# Fitting a nanobody to the helices and loops of RhaS

A surface that mixes oily side chains with charges and exposed backbone poses a double problem: a binder must cover the nonpolar parts while offering partners to any polar groups it takes out of water. The site considered here, on the HTH-type transcriptional activator RhaS from Paracoccaceae, is such a surface.

Target sequence: MADFAAKLGVTPTHLTRVCKTACGFTAAELLTQHSLQRARRMLEDDGLKAVDIAKQLGFSTPAYFTRFIKTHASATPSELRNQAKAARLAAAR

Starting nanobody: EVQLVESGGGLVQAGGSLRLSCAASGSGSEVLPMGWYRQAPGKQRVVVASIFSTGLARYSNSVKGRFTISRDNAKNTVYLQMNSLKPEDTAVYYCWLLDLDLRGYWGQGTQVTVSS

Structure prediction before any mutation:
């Protein structure tokens, strides 16, 4: 619990309350979805390489980051970046 | 600040259906999960269903198989399709969400009344 709370930037007591009363998800599920949403946001920036995003999000290796994205988004980091680029181009029109 | 506006509540006979909607608005709509709580008369507010932008959803045991939560990420809108309604589903239904800092926001609620 404390490790997840630290990664999410909240107290363990707050995270426990959120998990029990607000959403019905485990702390691990919250961290997974939080990290995935941050990764998607960072991948929108063409200037950030996947290796640097992995470091900034606290993944020990780029391979771990790639496996995380494949596991939880059913896409590679490159595929997510292309999706984000397509969405930005559509919005700009 | 995030504002949540619910709609779709009302009076329905047992066995019937209702669809609730909730739109989130506000600057920096960095929303993690969205969902629904309900509060029956004299009871505590409890979670009904919640969903992440990825479509990962959870349901309370009392509504599994009868309710379906869905989300339109482009509109920051969450929906609750409630089928096979029972009198015990009578409650005020509240939309809620968590932002990326895990701060919670609540709507004002919409009444659902299921008559026998």
């Amino acid at each position: 619990m404390a490790d997840f709370a630290a990664k999410l930037g909240v107290t363990p007591t707050h995270l426990t309350r959120v998990c029990k009363t607000a959403c019905g998800f485990t702390a691990a599920e919250l961290l997974t979805q939080h990290s995935l949403q941050r990764a998607r946001r960072m991948l929108e920036d063409d200037g950030l390489k996947a290796v640097d995003i992995a470091k900034q999000l606290g993944f020990s290796t780029p391979a771990y980051f790639t496996r995380f994205i494949k596991t939880h988004a059913s896409a590679t980091p490159s595929e997510l970046r292309n999706q984000a680029k397509a969405a930005r181009l559509a919005a700009a029109r | 600040e995030v504002q949540l506006v619910e709609s779709g509540g009302g009076l329905v006979q047992a066995g019937g259906s209702l669809r609730l909607s909730c739109a989130a608005s506000g600057s920096g709509s960095e929303v993690l999960p969205m969902g629904w709580y309900r509060q029956a008369p004299g009871k505590q507010r409890v979670v009904v269903a919640s969903i992440f932008s990825t479509g990962l959803a959870r349901y309370s045991n009392s509504v599994k198989g009868r309710f379906t939560i869905s989300r339109d990420n482009a509109k920051n809108t969450v929906y609750l399709q409630m089928n096979s309604l029972k009198p015990e589903d009578t409650a005020v239904y509240y939309c809620w969400l968590l932002d990326l800092d895990l701060r919670g926001y609540w709507g004002q609620g919409t009444q659902v009344t299921v008559s026998s």

Every structure and binding outcome here comes from computation, not experiment. Each mutant is built on and compared with the incumbent, the best design so far. Numbering runs sequentially along each chain, without an antibody scheme, and residues belong to the binder unless assigned to the target.

## 1. Position 102

Once isoleucine is introduced in place of Leu102, the nanobody is predicted to bind more weakly. The CDR3 leucine rests against target Leu8 and Val10, and its backbone hydrogen-bonds to target His14. Isoleucine holds no steady contact here, and framework Tyr37 loses its bond to the backbone of target Thr21. Branching nearer the backbone may unsettle the loop in this sequence context.

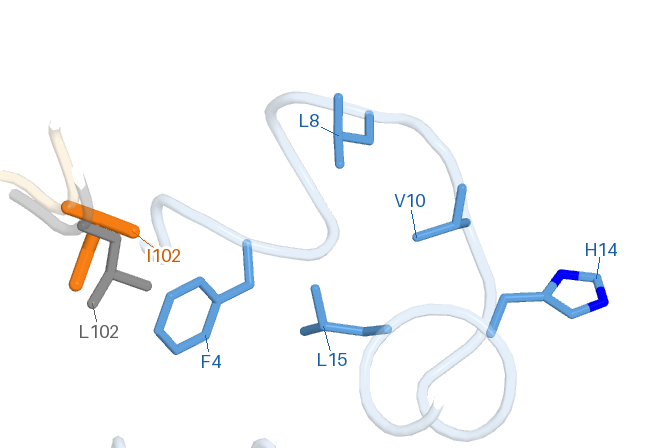
Isoleucine (orange) in place of Leu102 (gray), with target residues including Leu8, Val10 and His14 in blue. The close-ups each come from a single predicted structure, whose polar contacts are dashed; the discussion ignores those that don't recur across predictions.

## 2. Positions 51 and 58

Carrying tyrosine in place of Ile51 and glutamate in place of Arg58, this CDR2 mutant falls far short of the incumbent in predicted binding. It cannot be placed reliably. Ile51 only grazes target Phe25, whereas Arg58 lies against that ring and forms a salt bridge with target Glu29. Charge repulsion is plausible, although the bulky tyrosine may contribute.

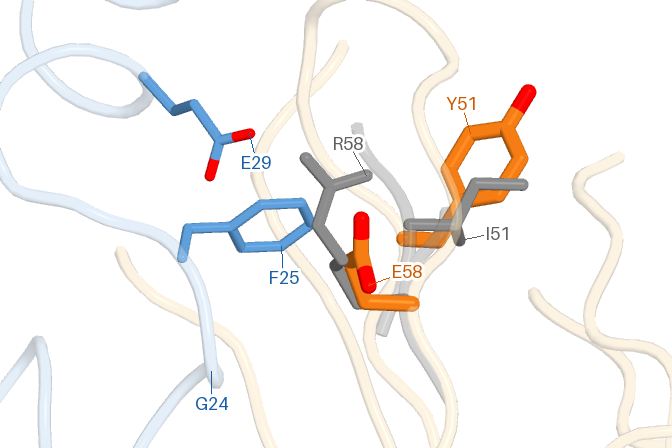
Tyr51 and Glu58 laid onto the incumbent's pose, with target Gly24, Phe25 and Glu29.

## 3. Position 52

Scoring of valine in place of Phe52 puts the mutant below the incumbent in predicted binding. The CDR2 ring spans target Phe25, Leu30 and Gln33; valine, apparently too short, misses target Leu30. The binder shifts, gaining some packing elsewhere but losing the salt bridge to target Arg41 and hydrogen bonds to target Gln37 and Thr21.

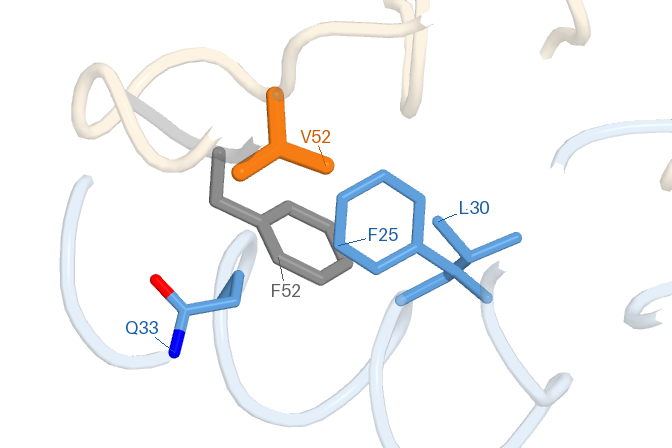
Valine in place of Phe52, with target Phe25, Leu30 and Gln33.

## 4. Positions 30 and 103

Serine in place of Glu30, with glutamate in place of Arg103, is worth a look because it impairs modelled binding. In CDR1, Glu30 forms the salt bridge with target Arg41, which a short, neutral serine cannot replace. Neither residue at CDR3 position 103 makes steady contact, so the lost charge pair is the likelier cause.

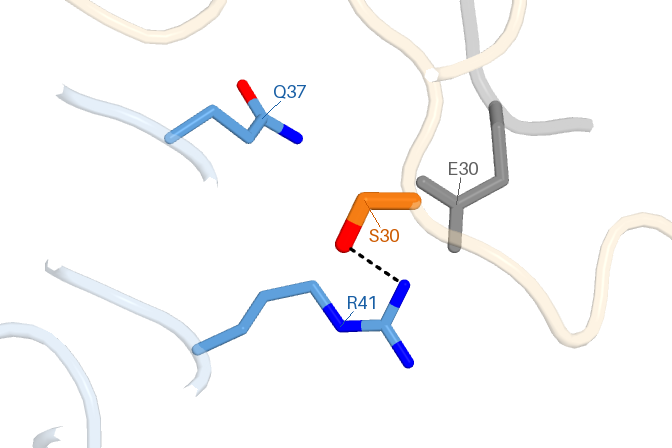
Serine in place of Glu30, with target Gln37 and Arg41.

## 5. Position 100

Methionine in place of Leu100 makes the nanobody a better predicted binder. This CDR3 residue keeps its backbone hydrogen bond to target His34 and its packing against target His34 and Gln37, and now reaches target Arg38, probably because its chain is longer and more flexible. Glu30 also settles against target Gln37. This mutant becomes the incumbent.

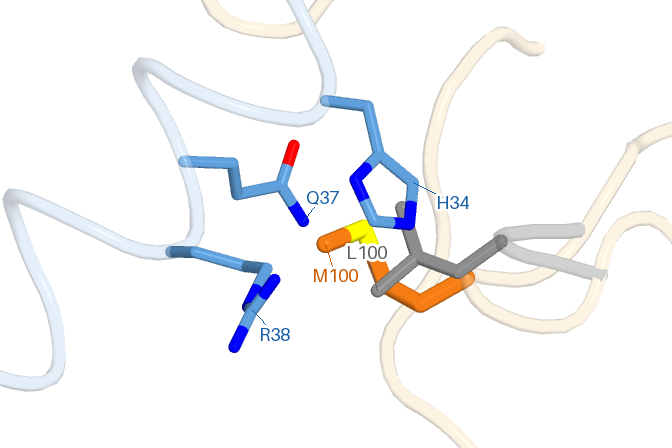
Methionine in place of Leu100, with target His34, Gln37 and Arg38.

## 6. Positions 50 and 51

If glycine is put in place of Ser50 and threonine in place of Ile51, binding is expected to stay about the same. In CDR2, glycine gives up serine's hydrogen bond to the backbone of target Cys23 and most of its contact with target Phe25. Position 51 remains marginal. Leu98 gains contact with target Cys23, perhaps compensating. Neither change is kept.

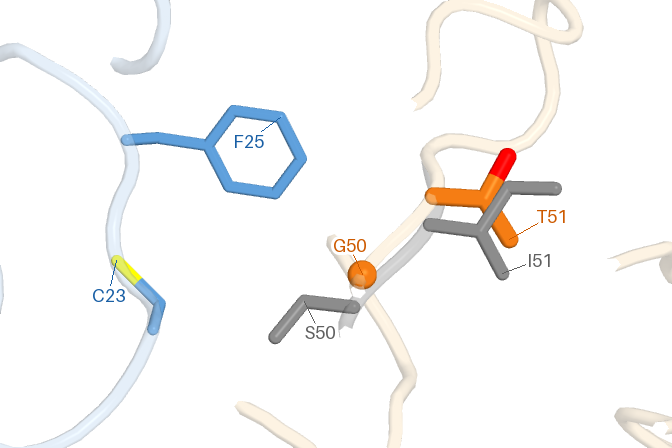
Gly50 and Thr51 replacing serine and isoleucine, with target Cys23 and Phe25.

## 7. Positions 56 and 100

Once asparagine stands in place of Leu56 and leucine in place of Met100, predicted binding becomes far weaker. No dependable pose emerges. The changes remove a CDR2 leucine that covers target Phe25 and the methionine that reaches target Arg38. Because the starting design accommodates Leu100, suspicion falls on asparagine or the combination.

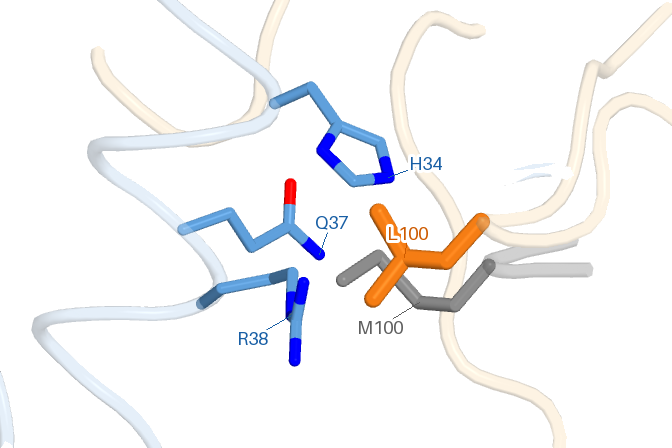
Leucine in place of Met100, with target His34, Gln37 and Arg38.

## 8. Positions 52 and 54

With alanine in place of Phe52 and lysine in place of Thr54, the binder greatly underperforms the incumbent in modelled binding. Its placement is uncertain. Alanine removes the ring lying across target Phe25, Leu30 and Gln33, while lysine puts a long, charged chain where threonine hydrogen-bonds to target Gln33. Either CDR2 change could be damaging.

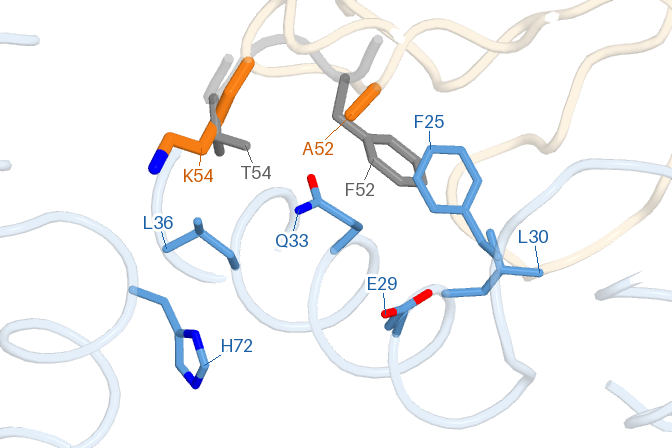
Ala52 and Lys54 replacing phenylalanine and threonine, with target residues including Phe25, Leu30, Gln33 and Leu36.

## 9. Position 57

Computed binding for tryptophan in place of Ala57 is level with the incumbent's. Small or large, this CDR2 residue only brushes target Phe25, suggesting that the added bulk finds little to cover. Tyr37 loses a hydrogen bond to the backbone of target Ala22 without evident cost. Alanine stays.

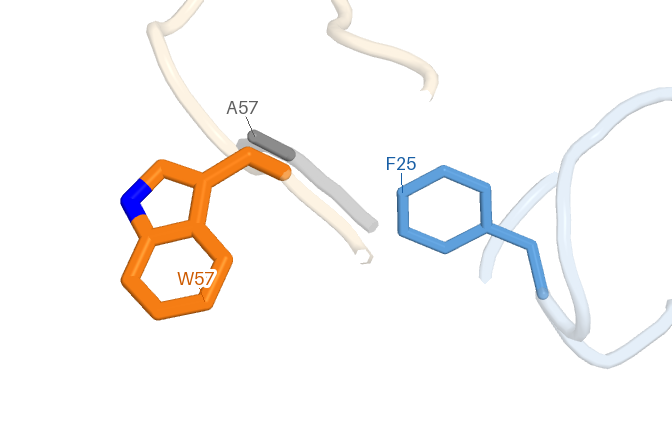
Tryptophan in place of Ala57, with target Phe25.

## 10. Positions 33 and 50

Leucine in place of Pro33, with glycine in place of Ser50, deserves a look because it improves predicted binding. The CDR1 proline scarcely meets target Leu30, whereas leucine nestles against target Ala22 and Phe25. Glycine again surrenders serine's hydrogen bond. Tyr37 trades its bond to target Ala22 for packing against target Cys23, Thr54 meets target Leu36, and Trp96 bonds to the backbone of target Thr21.

Better nonpolar coverage by leucine is a reasonable explanation, although glycine may make room for it. Both changes enter the incumbent.

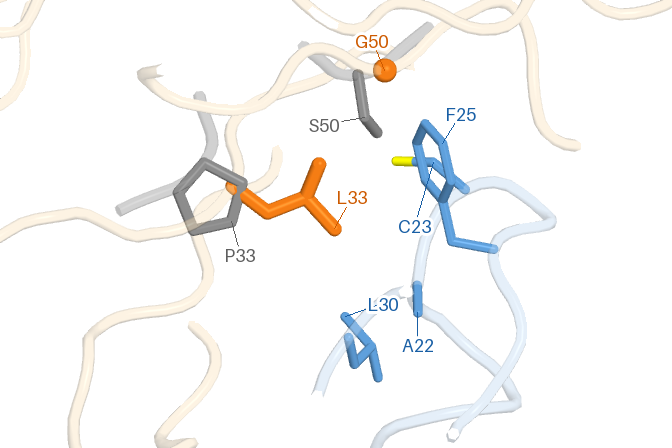
Leu33 and Gly50 replacing proline and serine, with target Ala22, Cys23, Phe25 and Leu30.

## 11. Position 54

Asparagine in place of Thr54 makes no appreciable difference to predicted binding. Both small polar residues hydrogen-bond to target Gln33, and threonine's additional contact with target Leu36 appears dispensable. The incumbent keeps threonine.

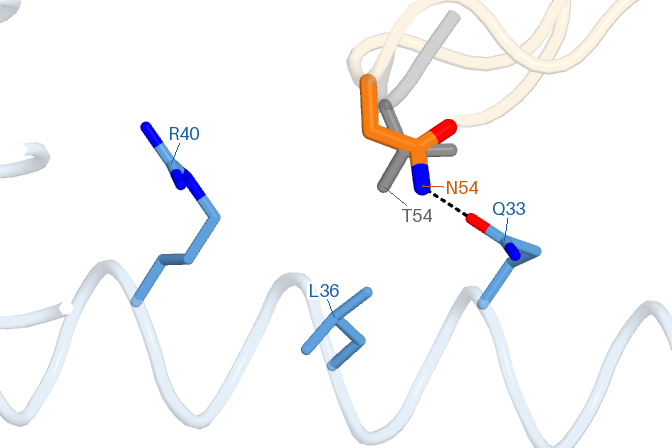
Asparagine in place of Thr54, with target Gln33, Leu36 and Arg40.

## 12. Position 56

If threonine is introduced in place of Leu56, binding is expected to remain much the same. Leucine's packing against target Phe25 and Gln33 gives way to a hydrogen bond with that glutamine, possibly an even trade. Leucine is retained.

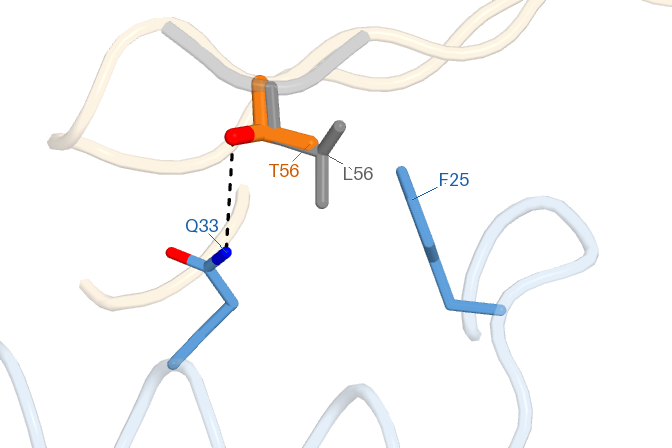
Threonine in place of Leu56, with target Phe25 and Gln33.

## 13. Position 32

Once histidine sits in place of Leu32, modelled binding is neither tighter nor weaker. This CDR1 residue still lies against target Gln33 and His34 and adds a hydrogen bond to the backbone of target Leu30. Trp96 exchanges its bond to target Thr21 for packing against target Ala22 and Cys23. Histidine's new bond may merely repay the cost of shedding water. The incumbent stands.

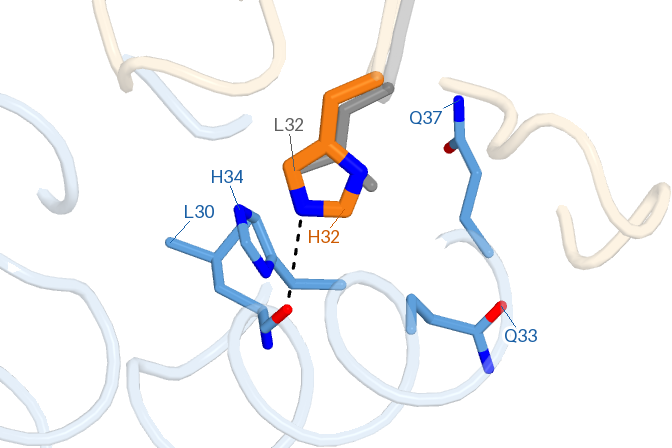
Histidine in place of Leu32, with target Leu30, Gln33, His34 and Gln37.

## 14. Positions 102 and 103

The binder carrying isoleucine in place of Leu102 and glutamate in place of Arg103 outperforms the incumbent in predicted binding. Isoleucine preserves leucine's contacts and adds packing against target His14 and Val18, while glutamate only skims target His14. Leu98 reaches target Leu30, and Trp96 swaps its bond to target Thr21 for contact with target Ala22 and Cys23. Glu30 loses its packing against target Gln37.

Both changes are carried forward, although each appears in an earlier losing mutant. Glutamate may help the loop seat isoleucine, or the changes adopted since may do so; these mutants cannot separate the two.

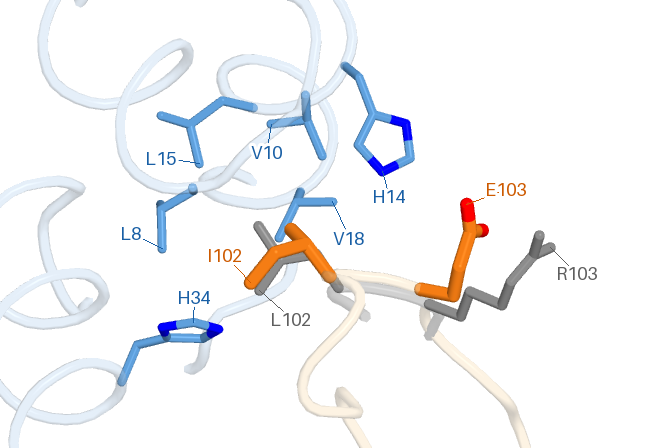
Ile102 and Glu103 replacing leucine and arginine, with target residues including Leu8, Val10, His14 and Val18.

## 15. Positions 33 and 98

Scoring of phenylalanine in place of both Leu33 and Leu98 puts predicted binding far below the incumbent's. Phe33 adds contact with target Cys23, but Phe98 in CDR3 loses target Leu30. The salt bridge to target Arg41 disappears, as do hydrogen bonds from Val31 and Tyr37. Despite new contacts from Glu30 and Met100, the larger rings seem to distort the fit, though neither is tested alone.

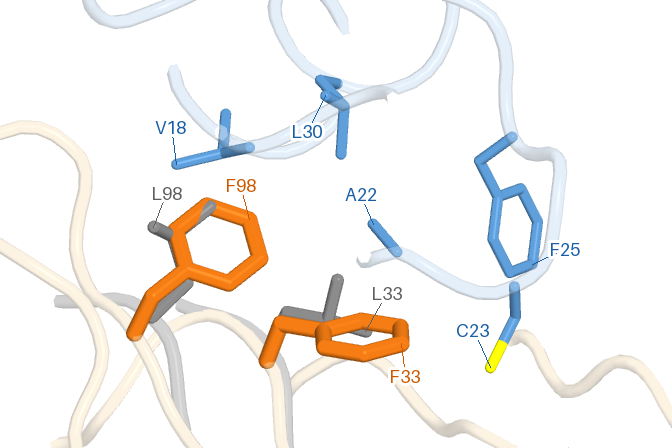
Phenylalanines in place of Leu33 and Leu98, with target Val18, Ala22, Cys23, Phe25 and Leu30.

## 16. Positions 31 and 52

Arginine in place of Val31, with valine in place of Phe52, merits a look because it sharply impairs computed binding. CDR1 position 31 keeps its backbone hydrogen bond to target Gln37, while Val52 again misses target Leu30. That echoes the third mutant, but the contacts do not explain why this loss is larger.

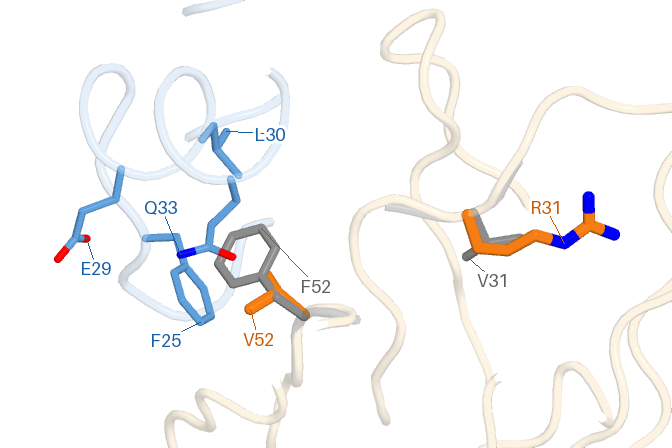
Arg31 and Val52 replacing valine and phenylalanine, with target Phe25, Glu29, Leu30 and Gln33.

## 17. Position 56

Valine in place of Leu56 leaves predicted binding essentially unchanged. The shorter chain hardly reaches target Phe25 and Gln33, suggesting that leucine's packing against them contributes little. The change is not adopted.

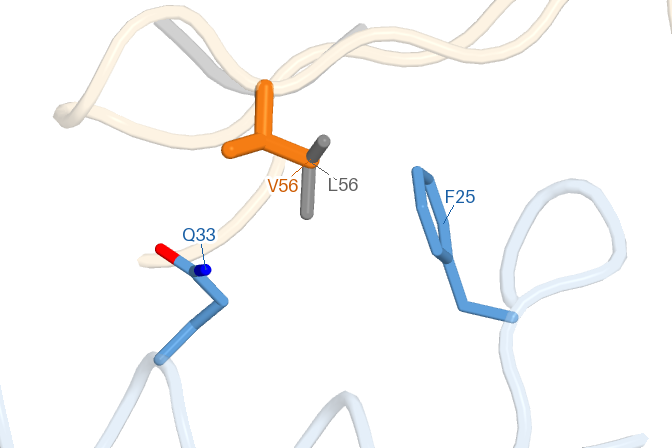
Valine in place of Leu56, with target Phe25 and Gln33.

## What this target wants from a binder

The best design is the fourteenth mutant, which differs from the start by Leu33, Gly50, Met100, Ile102 and Glu103. It is predicted to bind far better than the starting nanobody, with a confidently modelled interface.

Final sequence: EVQLVESGGGLVQAGGSLRLSCAASGSGSEVLLMGWYRQAPGKQRVVVAGIFSTGLARYSNSVKGRFTISRDNAKNTVYLQMNSLKPEDTAVYYCWLLDMDIEGYWGQGTQVTVSS

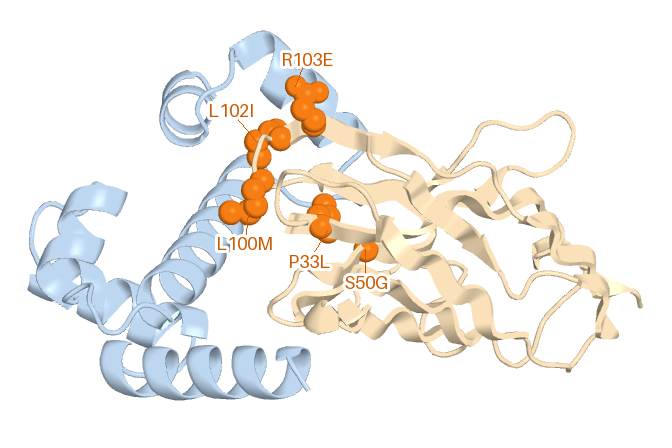
The final complex, with the target pale blue, the binder pale orange and the changed side chains as orange spheres.

The predictions favor closely fitted nonpolar side chains: an aromatic ring at 52 across target Phe25 and Leu30, leucine at 33 (paired with Gly50) beside target Ala22 and Phe25, leucine at 98 against target Val18, and flexible methionine at 100 reaching target Arg38. Isoleucine at 102 suits the patch around target Leu8 and Val10, but only in the later background that includes Glu103.

The favored polar contacts are salt bridges from Glu30 to target Arg41 and from Arg58 to target Glu29, a small hydrogen-bonding residue at 54 for target Gln33, and Tyr37 bonding to the target backbone near Trp96. Positions 32, 56 and 57 accept some variation without predicted gain.

The predictions argue against shrinking Phe52. Less certainly, because the evidence comes from paired changes, they also disfavor removing either salt bridge, placing asparagine at 56, and enlarging both 33 and 98 to aromatic rings.